# Interface changes in a minibinder against UPF0102 protein HY575_02460

The target was the bacterial UPF0102 protein HY575_02460.

Target sequence: MSRRQEVAVAGEAAARAFLEARGLRVLASRFRALRGEIDLVAREGSTVVFVEVKTRRTATFGPPEGAVRAPKQRQIAKVAEAFLSASGLRGAPCRFDVVAVDLAAHPARVTWIRDAFPAEGLPLL

Starting binder: MAEEIVRAVREVLREFGLEPRERRIERFLVLTVRLGRIVYLIMVDLEARGEDSLYLFMDEVGDGLSPRNREFQRRILEVRRRFAERAR

Structure prediction before any mutation:
Amino acid sequence: MSRRQEVAVAGEAAARAFLEARGLRVLASRFRALRGEIDLVAREGSTVVFVEVKTRRTATFGPPEGAVRAPKQRQIAKVAEAFLSASGLRGAPCRFDVVAVDLAAHPARVTWIRDAFPAEGLPLL
Amino acid sequence: MAEEIVRAVREVLREFGLEPRERRIERFLVLTVRLGRIVYLIMVDLEARGEDSLYLFMDEVGDGLSPRNREFQRRILEVRRRFAERAR
């Protein structure tokens, strides 16, 4: 496993544990469909929450925390629809969140960005 | 070494009177505790060595961290530093 993959795995585990500690129920990890992937799928009450986890290990300058570029947003939306269809959850309220994990800080910082991007890429629910 | 790290973390938790909720997520052992209003995740990578073996996460950073919270953070990060040094 490469160093980059190890960092991503650590960040995803932290994000999962963080969301569970806040009362979300994780429905899936690394859900794959249509040649895309969603890092975490969770439920907060009746809402299905699709989560992108962004992890960094070094304190370097980069894109704003939580930013997800448009092609990635579209990919996530397609995979999200596949998840809703496969799970019998069509019509459920849903949203797209980002969890940013900064492993360079001590204590490490977790930033949960609710409604990080709109469902513009989703077909009509 | 992972067993020694976990044992050291549990000793700090016991000294603070904290009972963790424990969860295994893949190769990670995650110990969750609440100290005051702050929830901490202590994540041990059971397969890593050195500085990557232990992480401390917090769910809220406020201006008014209590002295007890500051000391707790110091104690856990001291464990991380100690075992990172031994791995060199």

All structures and binding effects here are model predictions, and experiments might show otherwise.

## The hydrophobic patch and the target helix

The binder mutant F57Y/R80T ranked far lower than the starting design, which served as the reference until a mutant outranked it. Y57 kept the phenylalanine's contacts with target A14, V101, L103, A108 and V110, but brought a hydroxyl that may be costly to bury in this nonpolar patch. T80 removed a positive charge near target R57 and made no lasting contact.

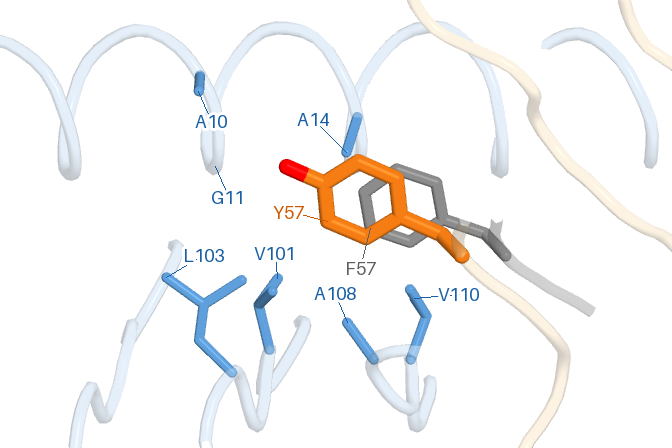
F57Y is shown with target A14, V101, L103 and V110, with the old side chain gray, the new one orange and target residues blue. Throughout, dashed lines are the polar contacts of just the one model drawn; only those that persist from model to model count as bonds in the text.

Predicted binding was much weaker for I25S/Q73D. The small, polar serine gave up packing against target A13, R16 and A17, while D73 only grazed target P107, on which glutamine had rested. Either loss could have contributed.

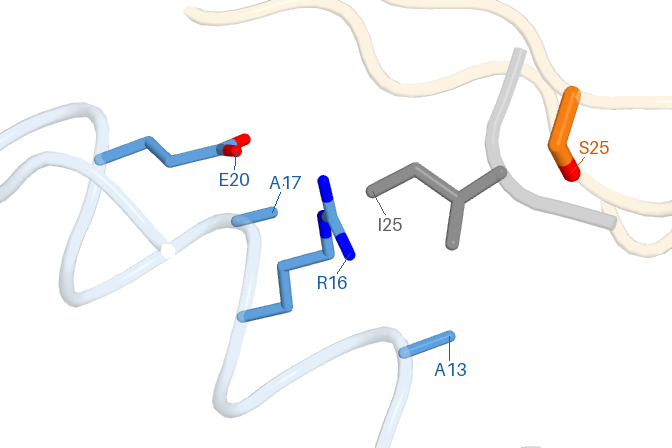
I25S is shown beside target A13, R16 and A17.

E26W/D59N was predicted to be harmless and was not kept. In a binder loop, W26 exchanged a salt bridge to target R30 for packing on V9, E12 and A13. N59 stayed against target F18 but lost the salt bridge to R22. The added packing may have offset the lost charge pairs.

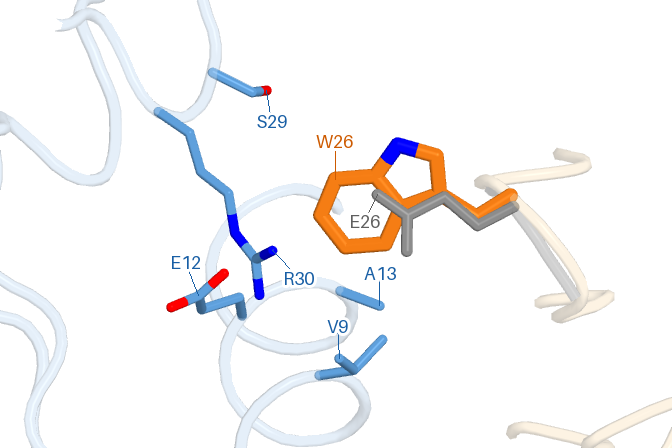
E26W appears with target V9, E12, A13 and R30.

V30Y/L77I ranked far below the reference. On the binder's second strand, the bulky tyrosine lay against target A13 rather than A17, and binder I25 and F28 each lost some packing, suggesting crowding. In the binder's second helix, I77 lost leucine's contacts with target H106 and P107.

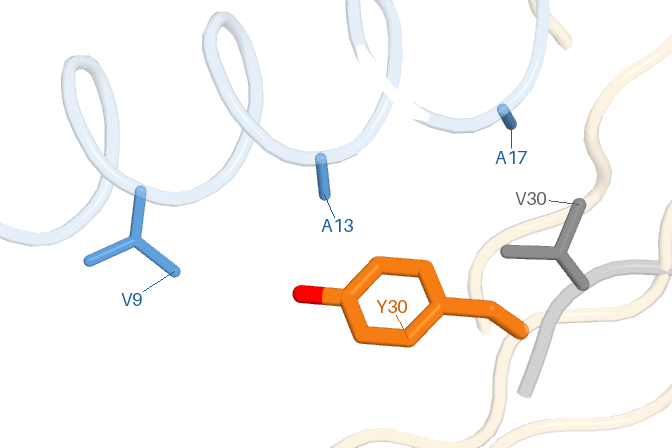
V30Y is drawn with target V9, A13 and A17.

E26Y/V30A was predicted to be harmful. Y26 traded the salt bridge with target R30 for contact with V9, and the shortened side chain at binder position 30 scarcely reached target A17. The ring's new contact apparently did not cover these losses.

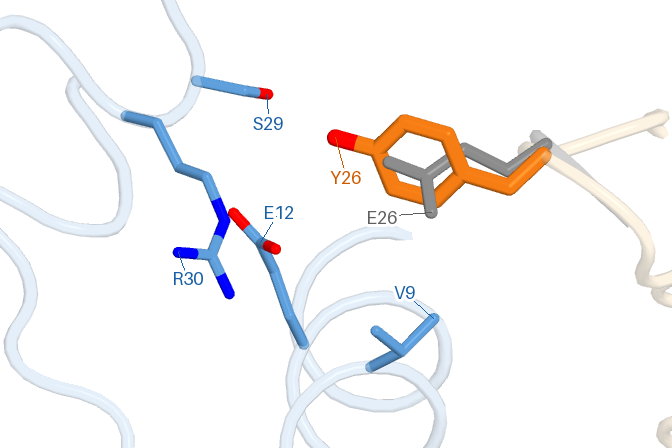
E26Y is shown near target V9, E12 and R30.

L41I/Y55R ranked higher and became the reference. On the binder's third strand, I41 packed against target A17 and F18 as leucine had, while R55 kept little of tyrosine's contact with target L103. Isoleucine's preference for strands may have helped, but the contacts did not explain the gain.

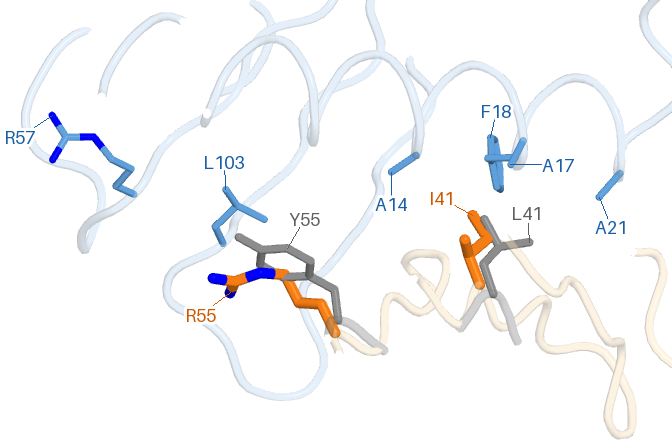
L41I and Y55R appear with target A17, F18 and L103.

## The paired strands and the helix flanks

With E26A/M58L, predicted binding weakened. Binder position 26 only brushed target V9 before and after. On the fourth strand, L58 preserved methionine's packing on target P107 and R109 and its backbone hydrogen bonds to A108 and V110. Binder Q73 lost contact with target P107, but there was little else to explain the drop.

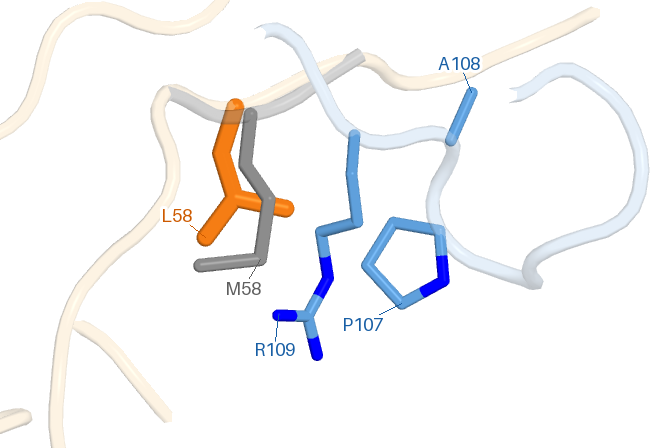
M58L is shown with target P107, A108 and R109.

M43L/M58L ranked lower than the reference. Binder M43 had spanned target A10, A13 and A14, whereas leucine reached only A10, and L58 lost contact with target R109. Methionine's long, flexible chain may cover a flat alanine surface better than branched leucine can.

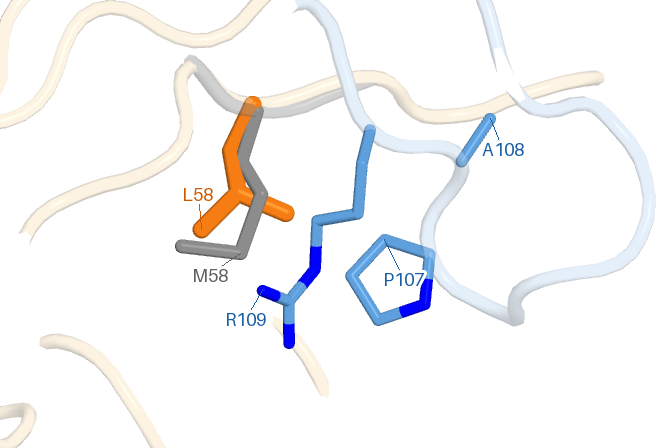
M58L is drawn beside target P107, A108 and R109.

I5V/R34K left the ranking about the same and was not adopted. Binder position 5 had no stable target contact with either side chain. K34 retained arginine's positive charge and its hydrogen bond to the backbone of target A21, and also packed against that residue, consistent with a conservative exchange.

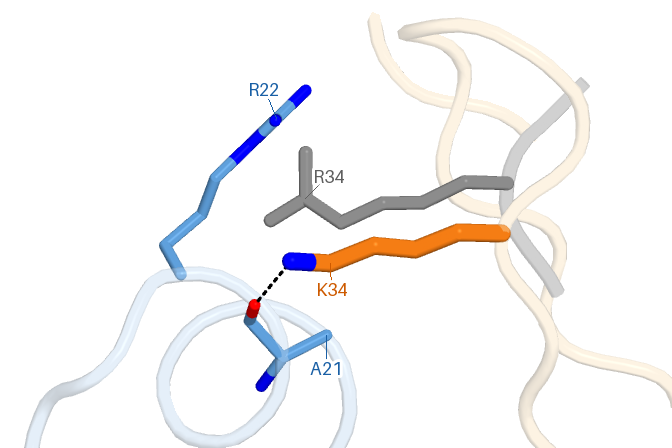
R34K appears next to target A21 and R22.

Predicted binding was weaker for F28E/Q73N. The ring of binder F28 had covered target V9, A10 and A13, and glutamate held none of these contacts, whereas N73 still rested on target P107. Replacing the ring with a charge opposite a nonpolar surface was the likelier cause.

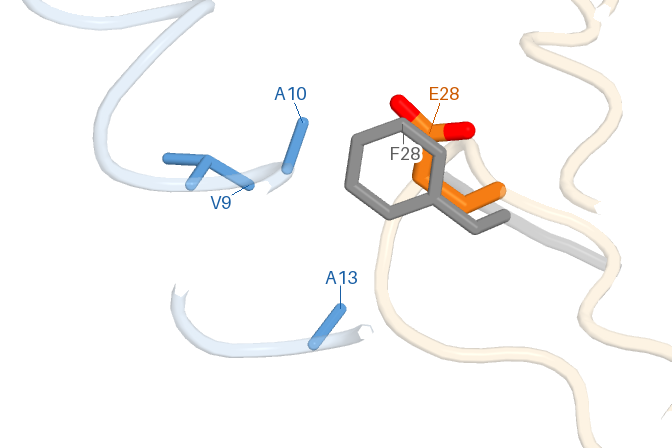
F28E is shown with target V9, A10 and A13.

I25S/R37L ranked about level with the reference, which was retained. S25 lost isoleucine's contact with target A13, and binder position 37 remained at the fringe of target R22. This tolerance of serine hinted that Q73D drove the earlier large drop, although I25 had packed more extensively in the starting design.

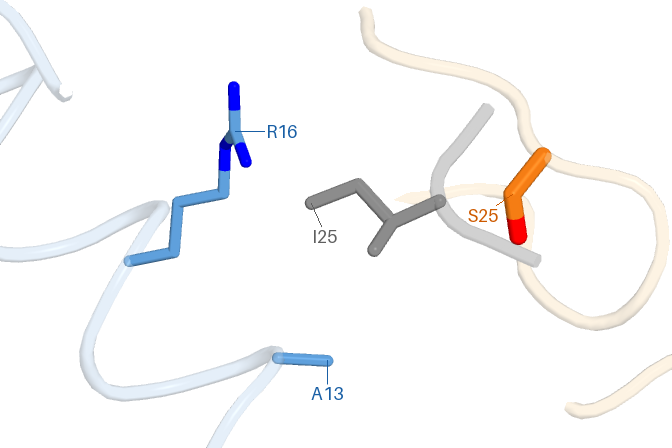
I25S is drawn near target A13 and R16.

M58D/D59I was predicted to be very harmful. D58 still touched target P107 but lost the packing on R109 and the backbone hydrogen bonds to A108 and V110. Binder E60 also lost its backbone bond to target V110. I59 packed on target F18 and R22 without the former salt bridge. Aspartate is a poor strand former and may have loosened the pairing at position 58.

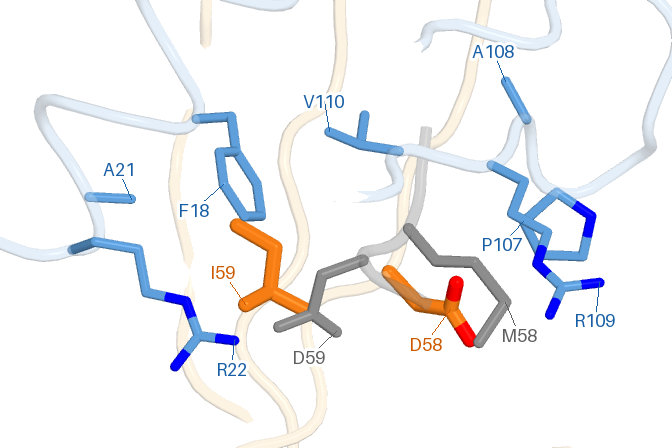
M58D and D59I appear with target F18, R22 and P107 through V110.

## The charged rim

R23Q/E26A strengthened predicted binding, and both changes were carried forward. On the binder's first strand, R23 had formed a salt bridge with target E20 while lying close to the positive R16. Neutral Q23 hydrogen-bonded to target E20, plausibly keeping a polar link without the repulsion. Binder R21 and I25 gained packing on target E20 and R16, respectively, and A26 gave up only a marginal contact with target V9.

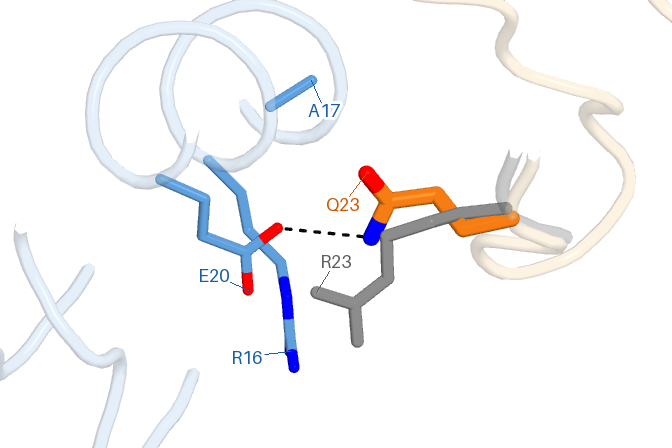
R23Q is shown with target R16, A17 and E20.

D59E/R81E made no appreciable difference in rank, so the reference stood. E59 reproduced aspartate's packing on target F18 and its salt bridge with R22, suggesting that either acid fits here. Binder position 81 did not engage the target in either form.

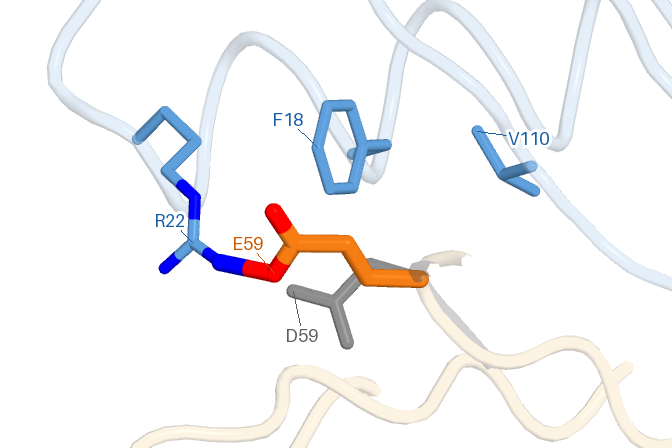
D59E is drawn beside target F18, R22 and V110.

I25H/E60W ranked lower. H25 kept contact with target A13 but not R16. W60 lay against target R109, but glutamate's salt bridge to that residue disappeared, along with the backbone hydrogen bond to target V110. The large ring may have disturbed this end of the strand pairing.

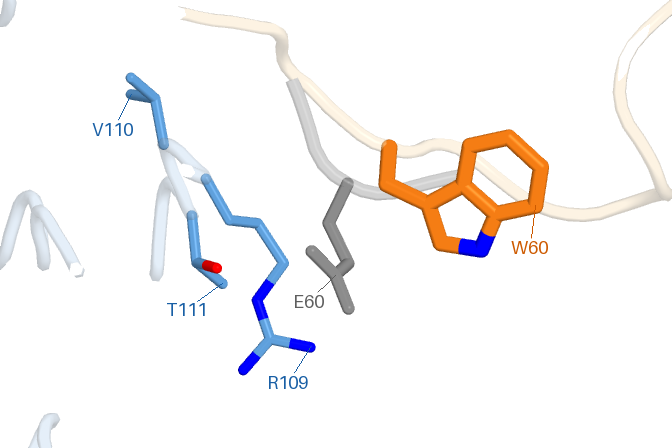
E60W appears with target R109, V110 and T111.

## The fourth binder strand and its neighbors

R27Q/M58L was predicted to be harmful. In the binder loop, Q27 lost arginine's packing on target E6 and only skimmed V9. L58 kept methionine's contacts, but binder Q73 again parted from target P107. All three mutants containing M58L ranked lower, which implicated leucine, although it was never tested alone.

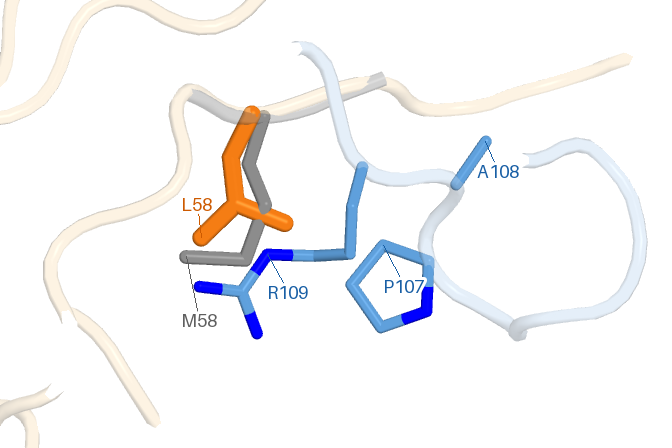
M58L is shown against target P107, A108 and R109.

Predicted binding was essentially unchanged for D59E/V61P, which was not kept. E59 again preserved the contacts with target F18 and R22. P61 made a glancing contact with target R109, where valine had made no lasting one. Proline's rigidity was presumably tolerated because it sat in the loop beyond the paired strand.

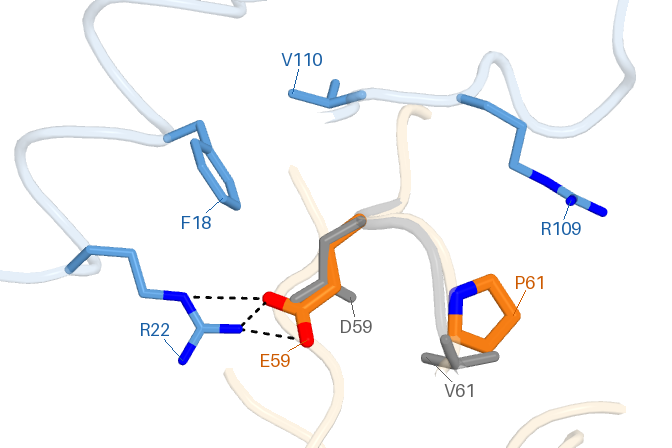
D59E and V61P are drawn with target F18, R22 and R109.

F57Q/E60A ranked far lower than the reference. Q57 retained contact with target A14 and A108 but lost V101, L103 and V110. A60 kept the backbone bond to target V110 but could not form the salt bridge with R109. A smaller, polar side chain probably filled the hydrophobic patch poorly, and the lost charge pair may have added to the cost.

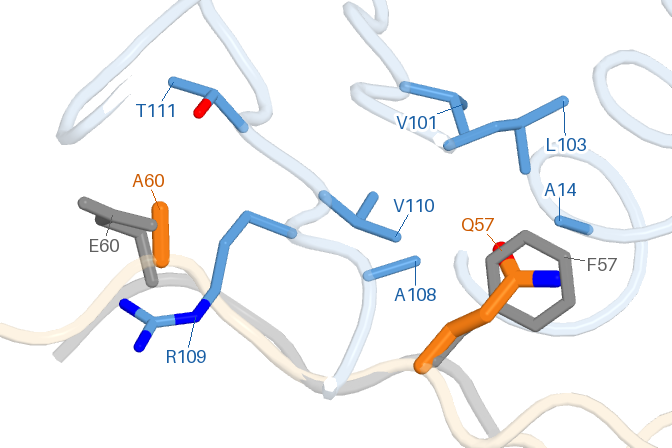
F57Q and E60A appear with target A14, V101, L103, R109 and V110.

M58F/D59W greatly weakened predicted binding. F58 kept the backbone hydrogen bonds and added packing on target A108. W59 lay across target F18, A21 and R22, without the salt bridge. Binder R21 and V39 lost their packing on target E20 and A21, respectively, so the added bulk may have pushed the sheet away from the target helix.

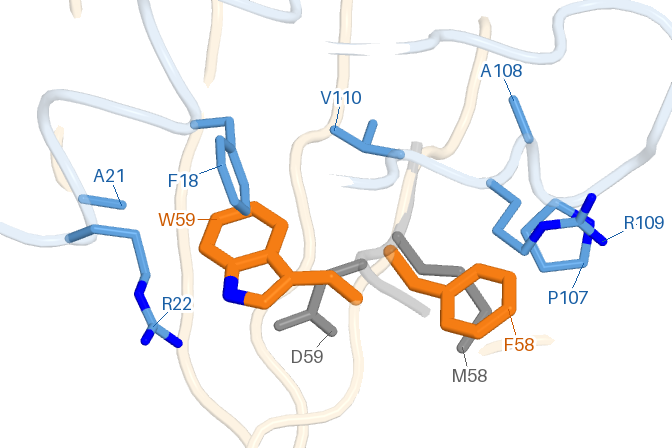
M58F and D59W are shown with target F18, A21, R22 and P107 through V110.

## The whole interface

The best design carried R23Q/E26A/L41I/Y55R. It ranked higher than the starting design, and its interface was predicted with confidence.

Final binder: MAEEIVRAVREVLREFGLEPREQRIARFLVLTVRLGRIVYIIMVDLEARGEDSLRLFMDEVGDGLSPRNREFQRRILEVRRRFAERAR

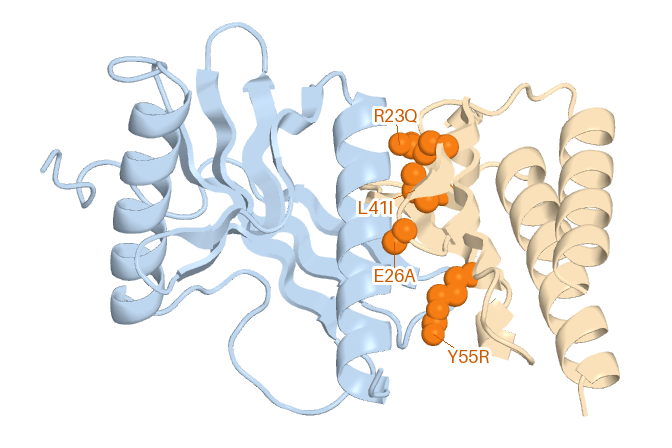
The final complex is shown with the target pale blue, the binder pale orange and the side chains that differ from the start as orange spheres.

Because changes came in pairs, preferences at single positions remained inferences. The predictions favored a binder whose fourth strand paired with the backbone of target A108 and V110, with phenylalanine at 57 in the hydrophobic patch and methionine at 58 over target P107 and R109. Glutamate at 60 suited target R109. Either acid at 59 matched target R22, and asparagine was tolerated there alongside E26W.

Along the alanine-rich target helix, the predictions favored nonpolar cover from the binder: an aromatic ring at 28, valine at 30, isoleucine at 41 and flexible methionine at 43. A neutral hydrogen-bond donor at 23 suited the mixed charges of target R16 and E20, while binder Q73 and L77 rested on target P107. The predictions disfavored polar groups at 57, a negative charge at 28, 58 or 73, leucine in place of either interface methionine, and large rings at 30 or at 58 through 60.